Interviewer: The target is the head to tail adaptor: MANNKSISDELMKKARGFLRITIENDEVINTEITTLIKACRQDLIRNGITSTKAESEEDSLIETAILLYLKAEFGLDNKNYEKYRNSYETLRTELSLTSDYVNEVVKNVE

The starting nanobody, numbered sequentially like the target, is: QVQLVESGGGVVQTGDSLMLSCTVSGHTLDISPLGWFRQTPRKQREFVAAIYLAVGLNIYGNSVKGRFTVSRDNAKNMVYLRMNSLKPEDTAVYFCAVGQSNSIILVLNPDRWYWGQGTQVTVSS

The two are predicted to dock like this:
Amino acid sequence: MANNKSISDELMKKARGFLRITIENDEVINTEITTLIKACRQDLIRNGITSTKAESEEDSLIETAILLYLKAEFGLDNKNYEKYRNSYETLRTELSLTSDYVNEVVKNVE
Amino acid sequence: QVQLVESGGGVVQTGDSLMLSCTVSGHTLDISPLGWFRQTPRKQREFVAAIYLAVGLNIYGNSVKGRFTVSRDNAKNMVYLRMNSLKPEDTAVYFCAVGQSNSIILVLNPDRWYWGQGTQVTVSS
Repeated sequence: MANNKSISDELMKKARGFLRITIENDEVINTEITTLIKACRQDLIRNGITSTKAESEEDSLIETAILLYLKAEFGLDNKNYEKYRNSYETLRTELSLTSDYVNEVVKNVE
Repeated sequence: QVQLVESGGGVVQTGDSLMLSCTVSGHTLDISPLGWFRQTPRKQREFVAAIYLAVGLNIYGNSVKGRFTVSRDNAKNMVYLRMNSLKPEDTAVYFCAVGQSNSIILVLNPDRWYWGQGTQVTVSS
């Protein structure tokens, strides 16, 4: 278990909104969401994406990957699993071939 | 075959808001992504924003996230870009674009879009 970054209230709100969940204080639902976000980050890292990028809440494509992963994996009866999972896997593959996501960010841009 | 006509560009001040519009006509896939790129003389075309209907997401470039909003009006075949808190570095020609496929990776592949003629946005200090 290498993912130790906390998950912001903003990301949780986006996740619940994308999943069409209106209840904000359900501990079971929120725990499933946070568990899946952490699983997604670990899957990105396993596929070569740096931990800095995988744990980012500011990177738009990482956020998109998390939301697609959640839409695929949240709940038990997902008729659209293949659609969202395939989109996630396509994005994960492209990020793993993109230098900004697999190389550490250079501190000085000269 | 696909025609994209942008409007709404102009000269504004730092901190201002501006809304760009784009009329989309001709043949597109029902689920084609609709979006915006921008270009300055010294840079490649930069992804700005897109609507990916197939997966129900609006996606933003990192430099504009939180400041710009992409939206559409299907009845009028229009796509919009609302730009808030404009900065001098937002100065560019803004292009409306329709993706050639519904793949999410098109945000990283500018050559796989159909492009409009562009509209100039200039943000002065």

Designer: Every structure and binding effect here is inferred by computation rather than measured.

Interviewer: How would binding shift if the binder took on V55L, G56F and I104R?

Designer: It would probably not shift, so the starting sequence remains the working design. In CDR2, L55 adds contact with target K83 and S87, while F56 only grazes the surface. In CDR3, R104 gives up isoleucine's packing against target T64 and L91. Gains and losses may cancel.

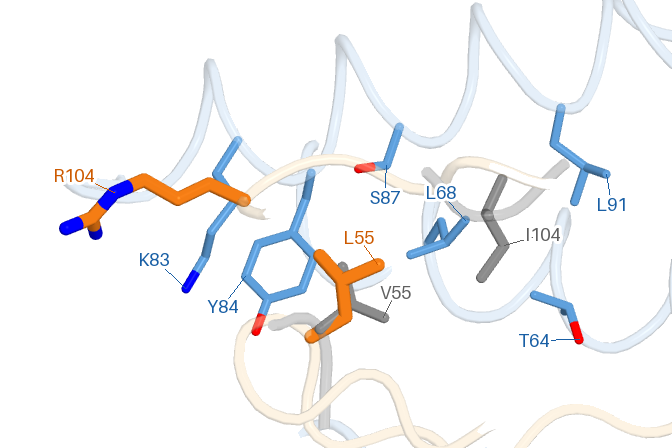
V55L and I104R near target T64, Y84 and L91, with old side chains gray, new ones orange and target residues blue. Throughout, dashed lines are the polar contacts of just the one model drawn; a bond that most other predictions lack is treated as absent in the text.

Interviewer: Does V55L alone damage binding?

Designer: No, predicted binding improves, and we keep it. The longer leucine leaves target L68 but reaches K83 and S87, staying against Y84 and adding a backbone hydrogen bond to it. That reach probably suits this helix.

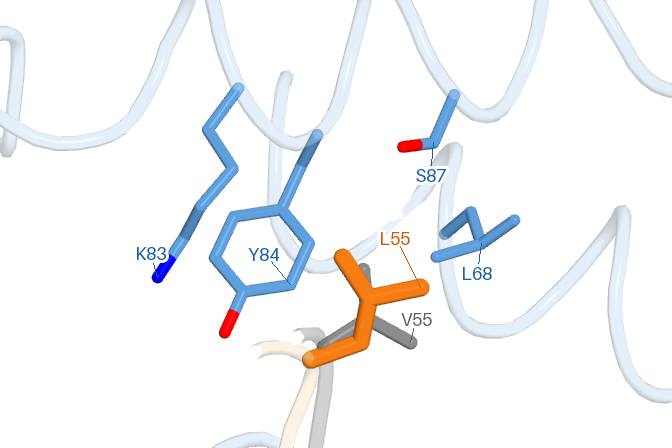
V55L beside target L68, K83, Y84 and S87.

Interviewer: Briefly, what follows from L57Y with V107P?

Designer: A steep predicted decline. Binder L57 sat against hydrophobic target F18, L67 and L68, and V107 brushed target L61. The mutant has no reliable placement, so contacts cannot tell us whether tyrosine's bulk or proline's rigidity is responsible.

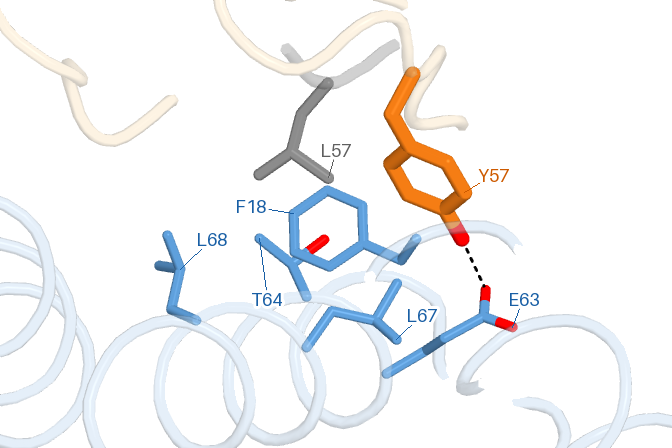
L57Y near target F18, L67 and L68.

Interviewer: Is it true that N58M with I104L binds more poorly than the working design?

Designer: No, it is predicted to bind more strongly, and both swaps stay. L104 keeps target L91 and trades T90 for T64, while binder S103 gains a hydrogen bond to target E94 and binder N62 loses one to target D59. Position 58 makes no lasting contact either way. Leucine's shape may fit better, but neither swap is isolated.

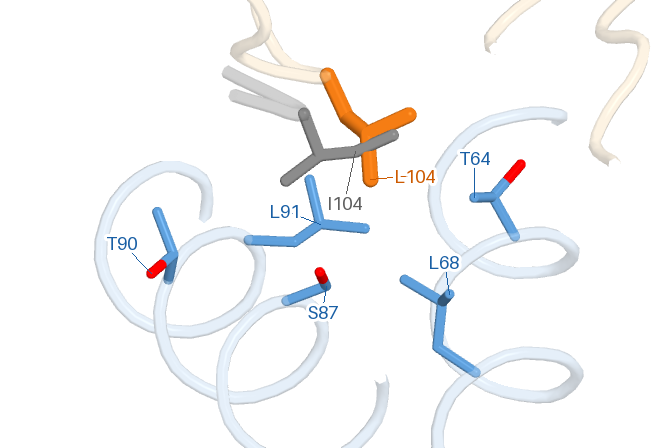
I104L among target T64, T90 and L91.

Interviewer: What would I105L, V107I and L108G do to binding?

Designer: It would likely weaken greatly. Binder I105 lay against target E94, with V107 and L108 covering target L61. Glycine may strip away some of that hydrophobic cover, but there is no dependable bound structure to check.

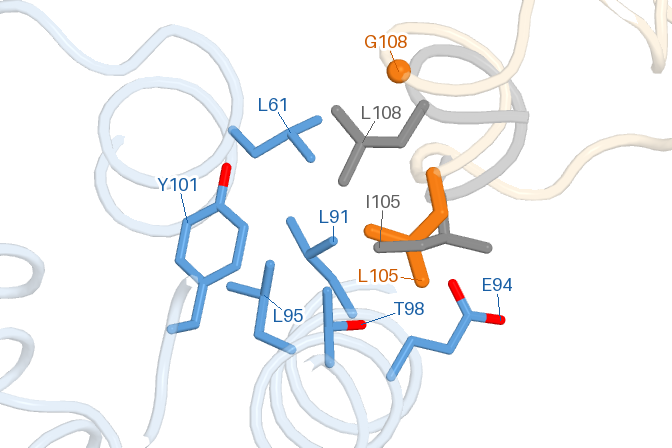
I105L and L108G near target L61, E94 and L95.

Interviewer: Assess whether A54V, L57Q and I105V damage binding.

Designer: They do; predicted binding suffers badly. Binder A54 made a backbone hydrogen bond to target K83, L57 met target F18 and L68, and I105 met target E94. Polar glutamine may suit that hydrophobic patch poorly, though the mutant cannot be placed with confidence.

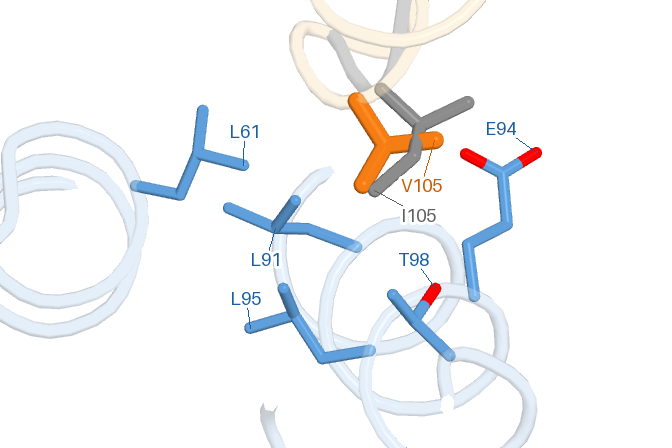
I105V near target L91, E94 and L95.

Interviewer: Sum up L57S, S103Y and I105F.

Designer: A large expected decline, again without a trustworthy structure. Serine offers target F18 and L68 little hydrophobic surface, and two aromatic rings might crowd target E94, where binder S103 made its hydrogen bond. Any of these could contribute.

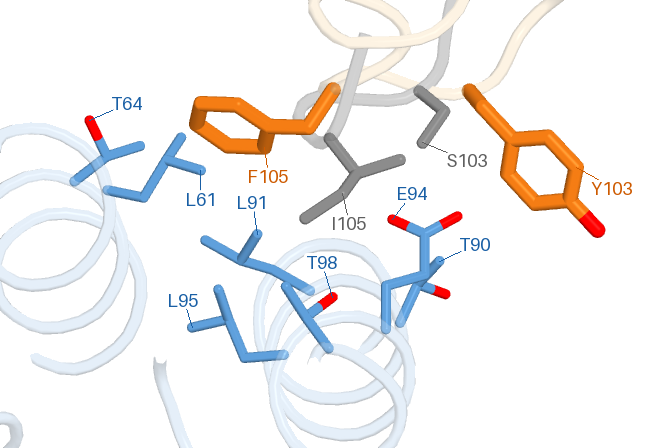
I105F and S103Y laid onto the earlier design's pose, near target T90, L91 and E94.

Interviewer: A colleague expects G56S, I105V and R112K to weaken binding. Do you agree?

Designer: No, modelled binding strengthens, and all three join the working design. S56 still skims target F18, V105 still meets target E94, and position 112 has no steady contact. Elsewhere, binder K65 gains a hydrogen bond to target S60, and binder L57 moves from target L68 to T64. The swapped residues' own contacts don't explain the gain.

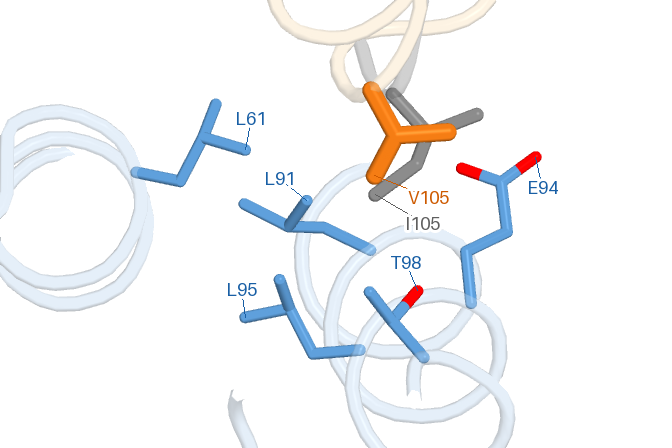
I105V beside target L61, E94 and T98.

Interviewer: How would binding respond to S56G with V105L?

Designer: It would likely weaken. Position 56 still grazes target F18 and position 105 still rests on target E94, so the contacts offer no explanation.

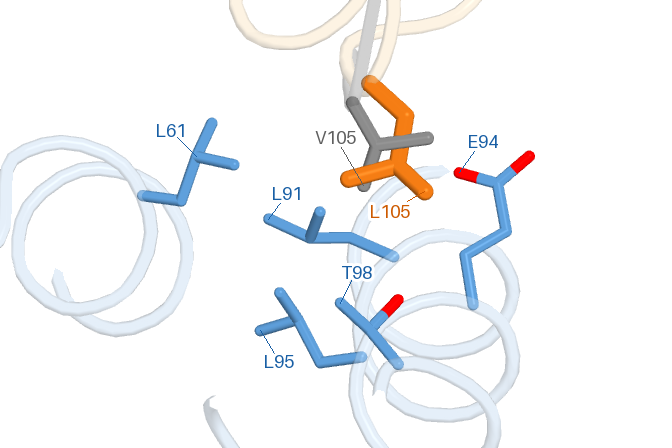
V105L near target L91, E94 and L95.

Interviewer: Does L34I with S56G harm binding?

Designer: It does; predicted binding suffers. Position 34, in CDR1, has no stable target contact before or after, but binder K65 loses its hydrogen bond to target S60. Both mutants restoring G56 fare worse, hinting that serine steadies the loop, though neither isolates it.

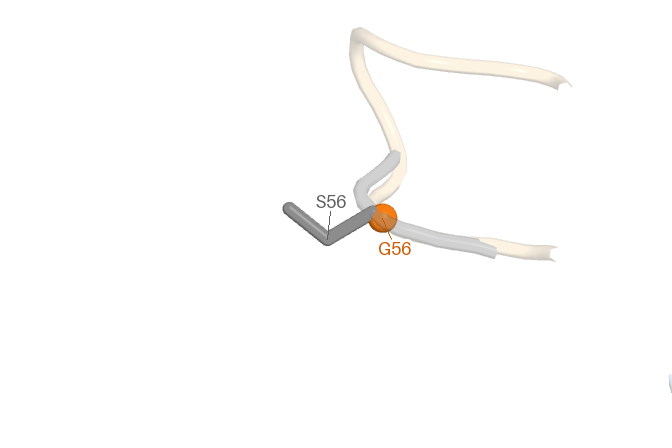
S56G, with no target residue close enough to draw.

Interviewer: Your short verdict on L57M with S103K?

Designer: A sharp predicted decline. M57 keeps target F18 and T64 and adds L67 and L68, but K103 loses serine's hydrogen bond to target E94 and forms no salt bridge instead. Binder K65 also loses its bonds to target E58 and S60. The extra packing apparently cannot compensate.

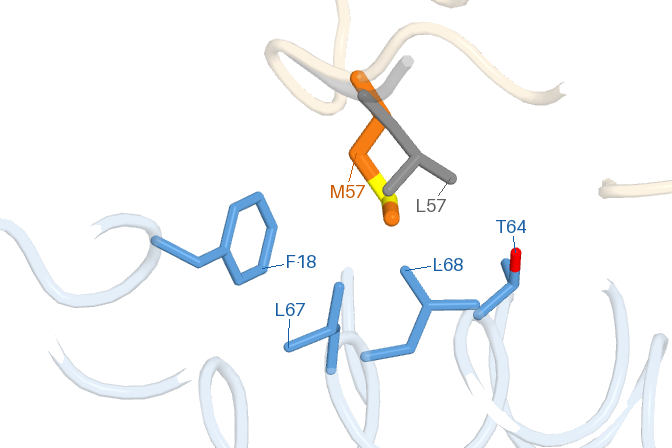
L57M among target F18, T64, L67 and L68.

Interviewer: Would you say A54S binds more poorly than the working design?

Designer: No, computed binding is comparable, and A54 stays. The hydrogen bond to target K83 uses the backbone, which either residue supplies.

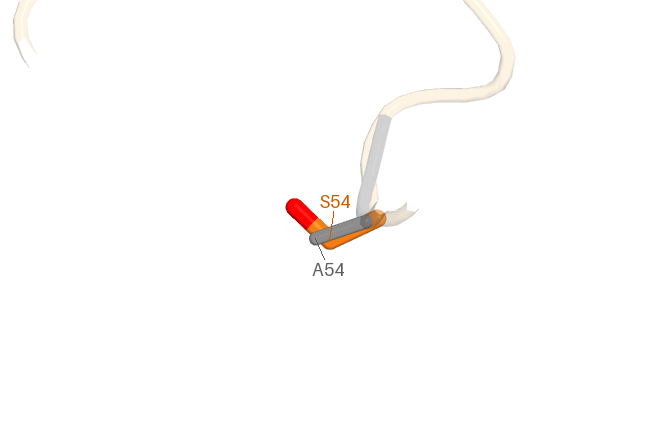
A54S, with no target residue near enough to show.

Interviewer: How would binding change with Y52Q, A54S and V105L?

Designer: It would probably weaken. S54 keeps the bond to target K83, and L105 adds target L61 and L95, but binder K65 lets go of target E58 and S60. Position 52 has no consistent contact in either form, so any effect there is presumably indirect.

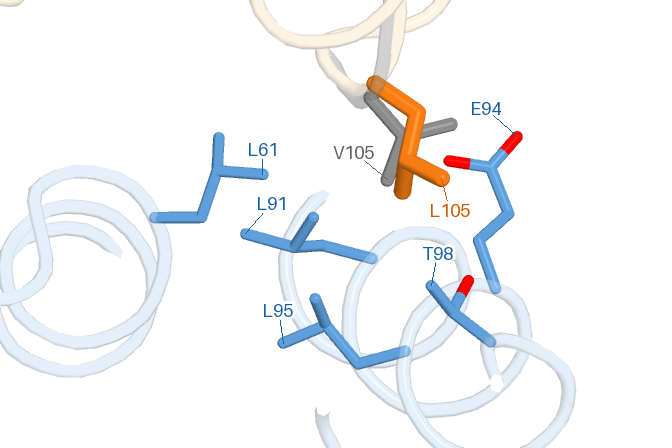
V105L beside target L61, E94 and L95.

Interviewer: Assess whether A54F, S56K and S103I hurt binding.

Designer: They do, severely, in the prediction. F54 adds packing against target K83, but K56 brings a positive charge near target R20, and I103 exchanges the bond to target E94 for a backbone bond to S87. Binder K65 again loses its bonds to target E58 and S60. Repulsion and lost polar contacts are plausible causes.

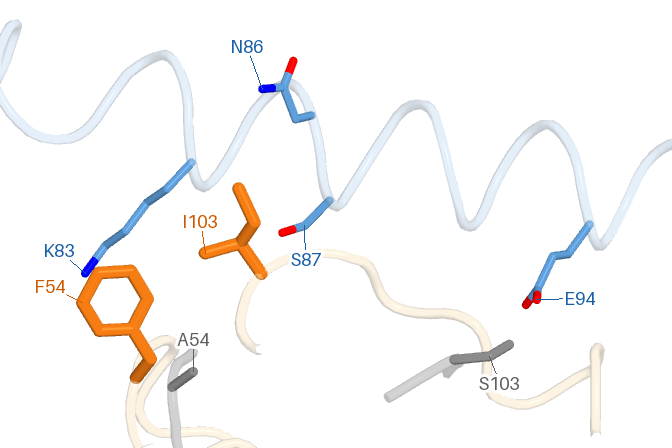
A54F and S103I near target K83, S87 and E94.

Interviewer: What is the predicted effect of A54S with V105L?

Designer: Negligible, so the working design stands. The contacts with target K83 and E94 persist. Since this pair fares worse with Y52Q added, binder Y52 probably matters, perhaps by supporting the loop.

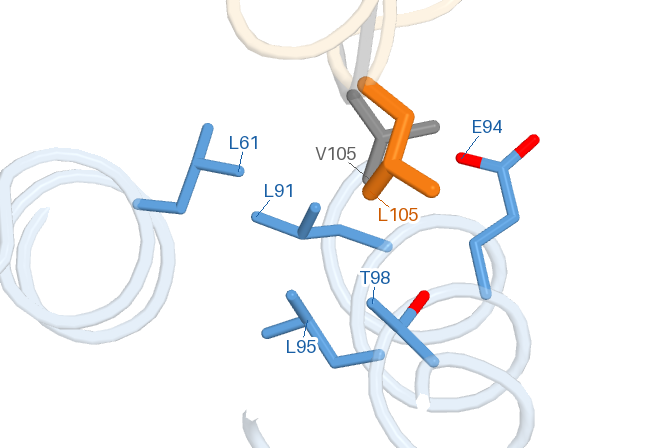
V105L near target E94, L95 and T98.

Interviewer: My colleague thinks L104Y with L108I binds more poorly. Your opinion?

Designer: Yes, far more poorly, as modelled. Y104 keeps target L91 and gains hydrogen bonds to S87 and E94, but leaves T64. I108 loses target L61, and binder K65 loses its bonds to target E58 and S60. The new bonds seem not to repay those losses.

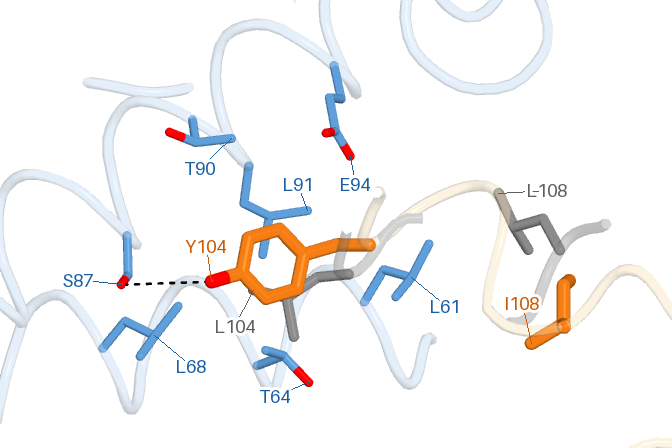
L104Y and L108I near target L61, T64, S87 and L91.

Interviewer: Which design comes out best overall?

Designer: The one carrying V55L, G56S, N58M, I104L, I105V and R112K. It is predicted to bind far better than the start, with moderate confidence in its interface: QVQLVESGGGVVQTGDSLMLSCTVSGHTLDISPLGWFRQTPRKQREFVAAIYLALSLMIYGNSVKGRFTVSRDNAKNMVYLRMNSLKPEDTAVYFCAVGQSNSLVLVLNPDKWYWGQGTQVTVSS

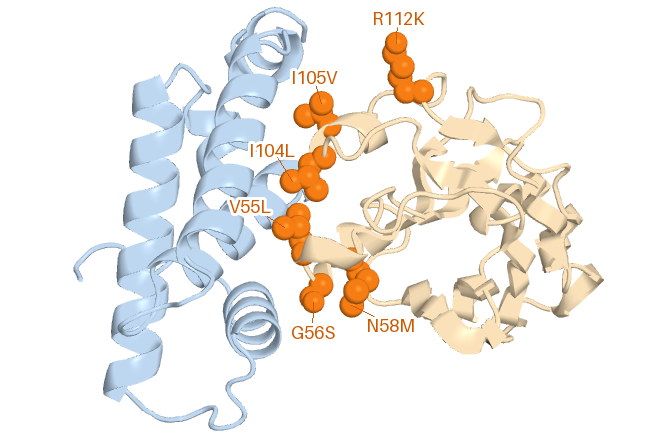
The final complex, with the target pale blue, the binder pale orange and side chains that differ from the start as orange spheres.

Interviewer: What does this target want from a binder?

Designer: The predictions favor medium-sized aliphatic side chains against its helices. In CDR2, that means L55 on target Y84 and S87, the only gain shown by a lone swap, and L57 on target F18 and T64. In CDR3, it means L104 on target T64 and L91, V105 on target E94, and V107 and L108 on target L61.

They also favor polar partners around that packing: a small hydroxyl at binder 103 for target E94, and binder K65 forming a salt bridge with target E63 and hydrogen bonds to E58 and S60. Binder A54 and Y60 supply backbone bonds to target K83 and S60. Serine at binder 54 and leucine at 105 appear tolerated, while Y52 and S56 seem worth keeping despite little direct contact.

The predictions disfavor replacing binder L57, S103 or L108, or putting a positive charge near target R20, although each warning rests on mutants with several swaps.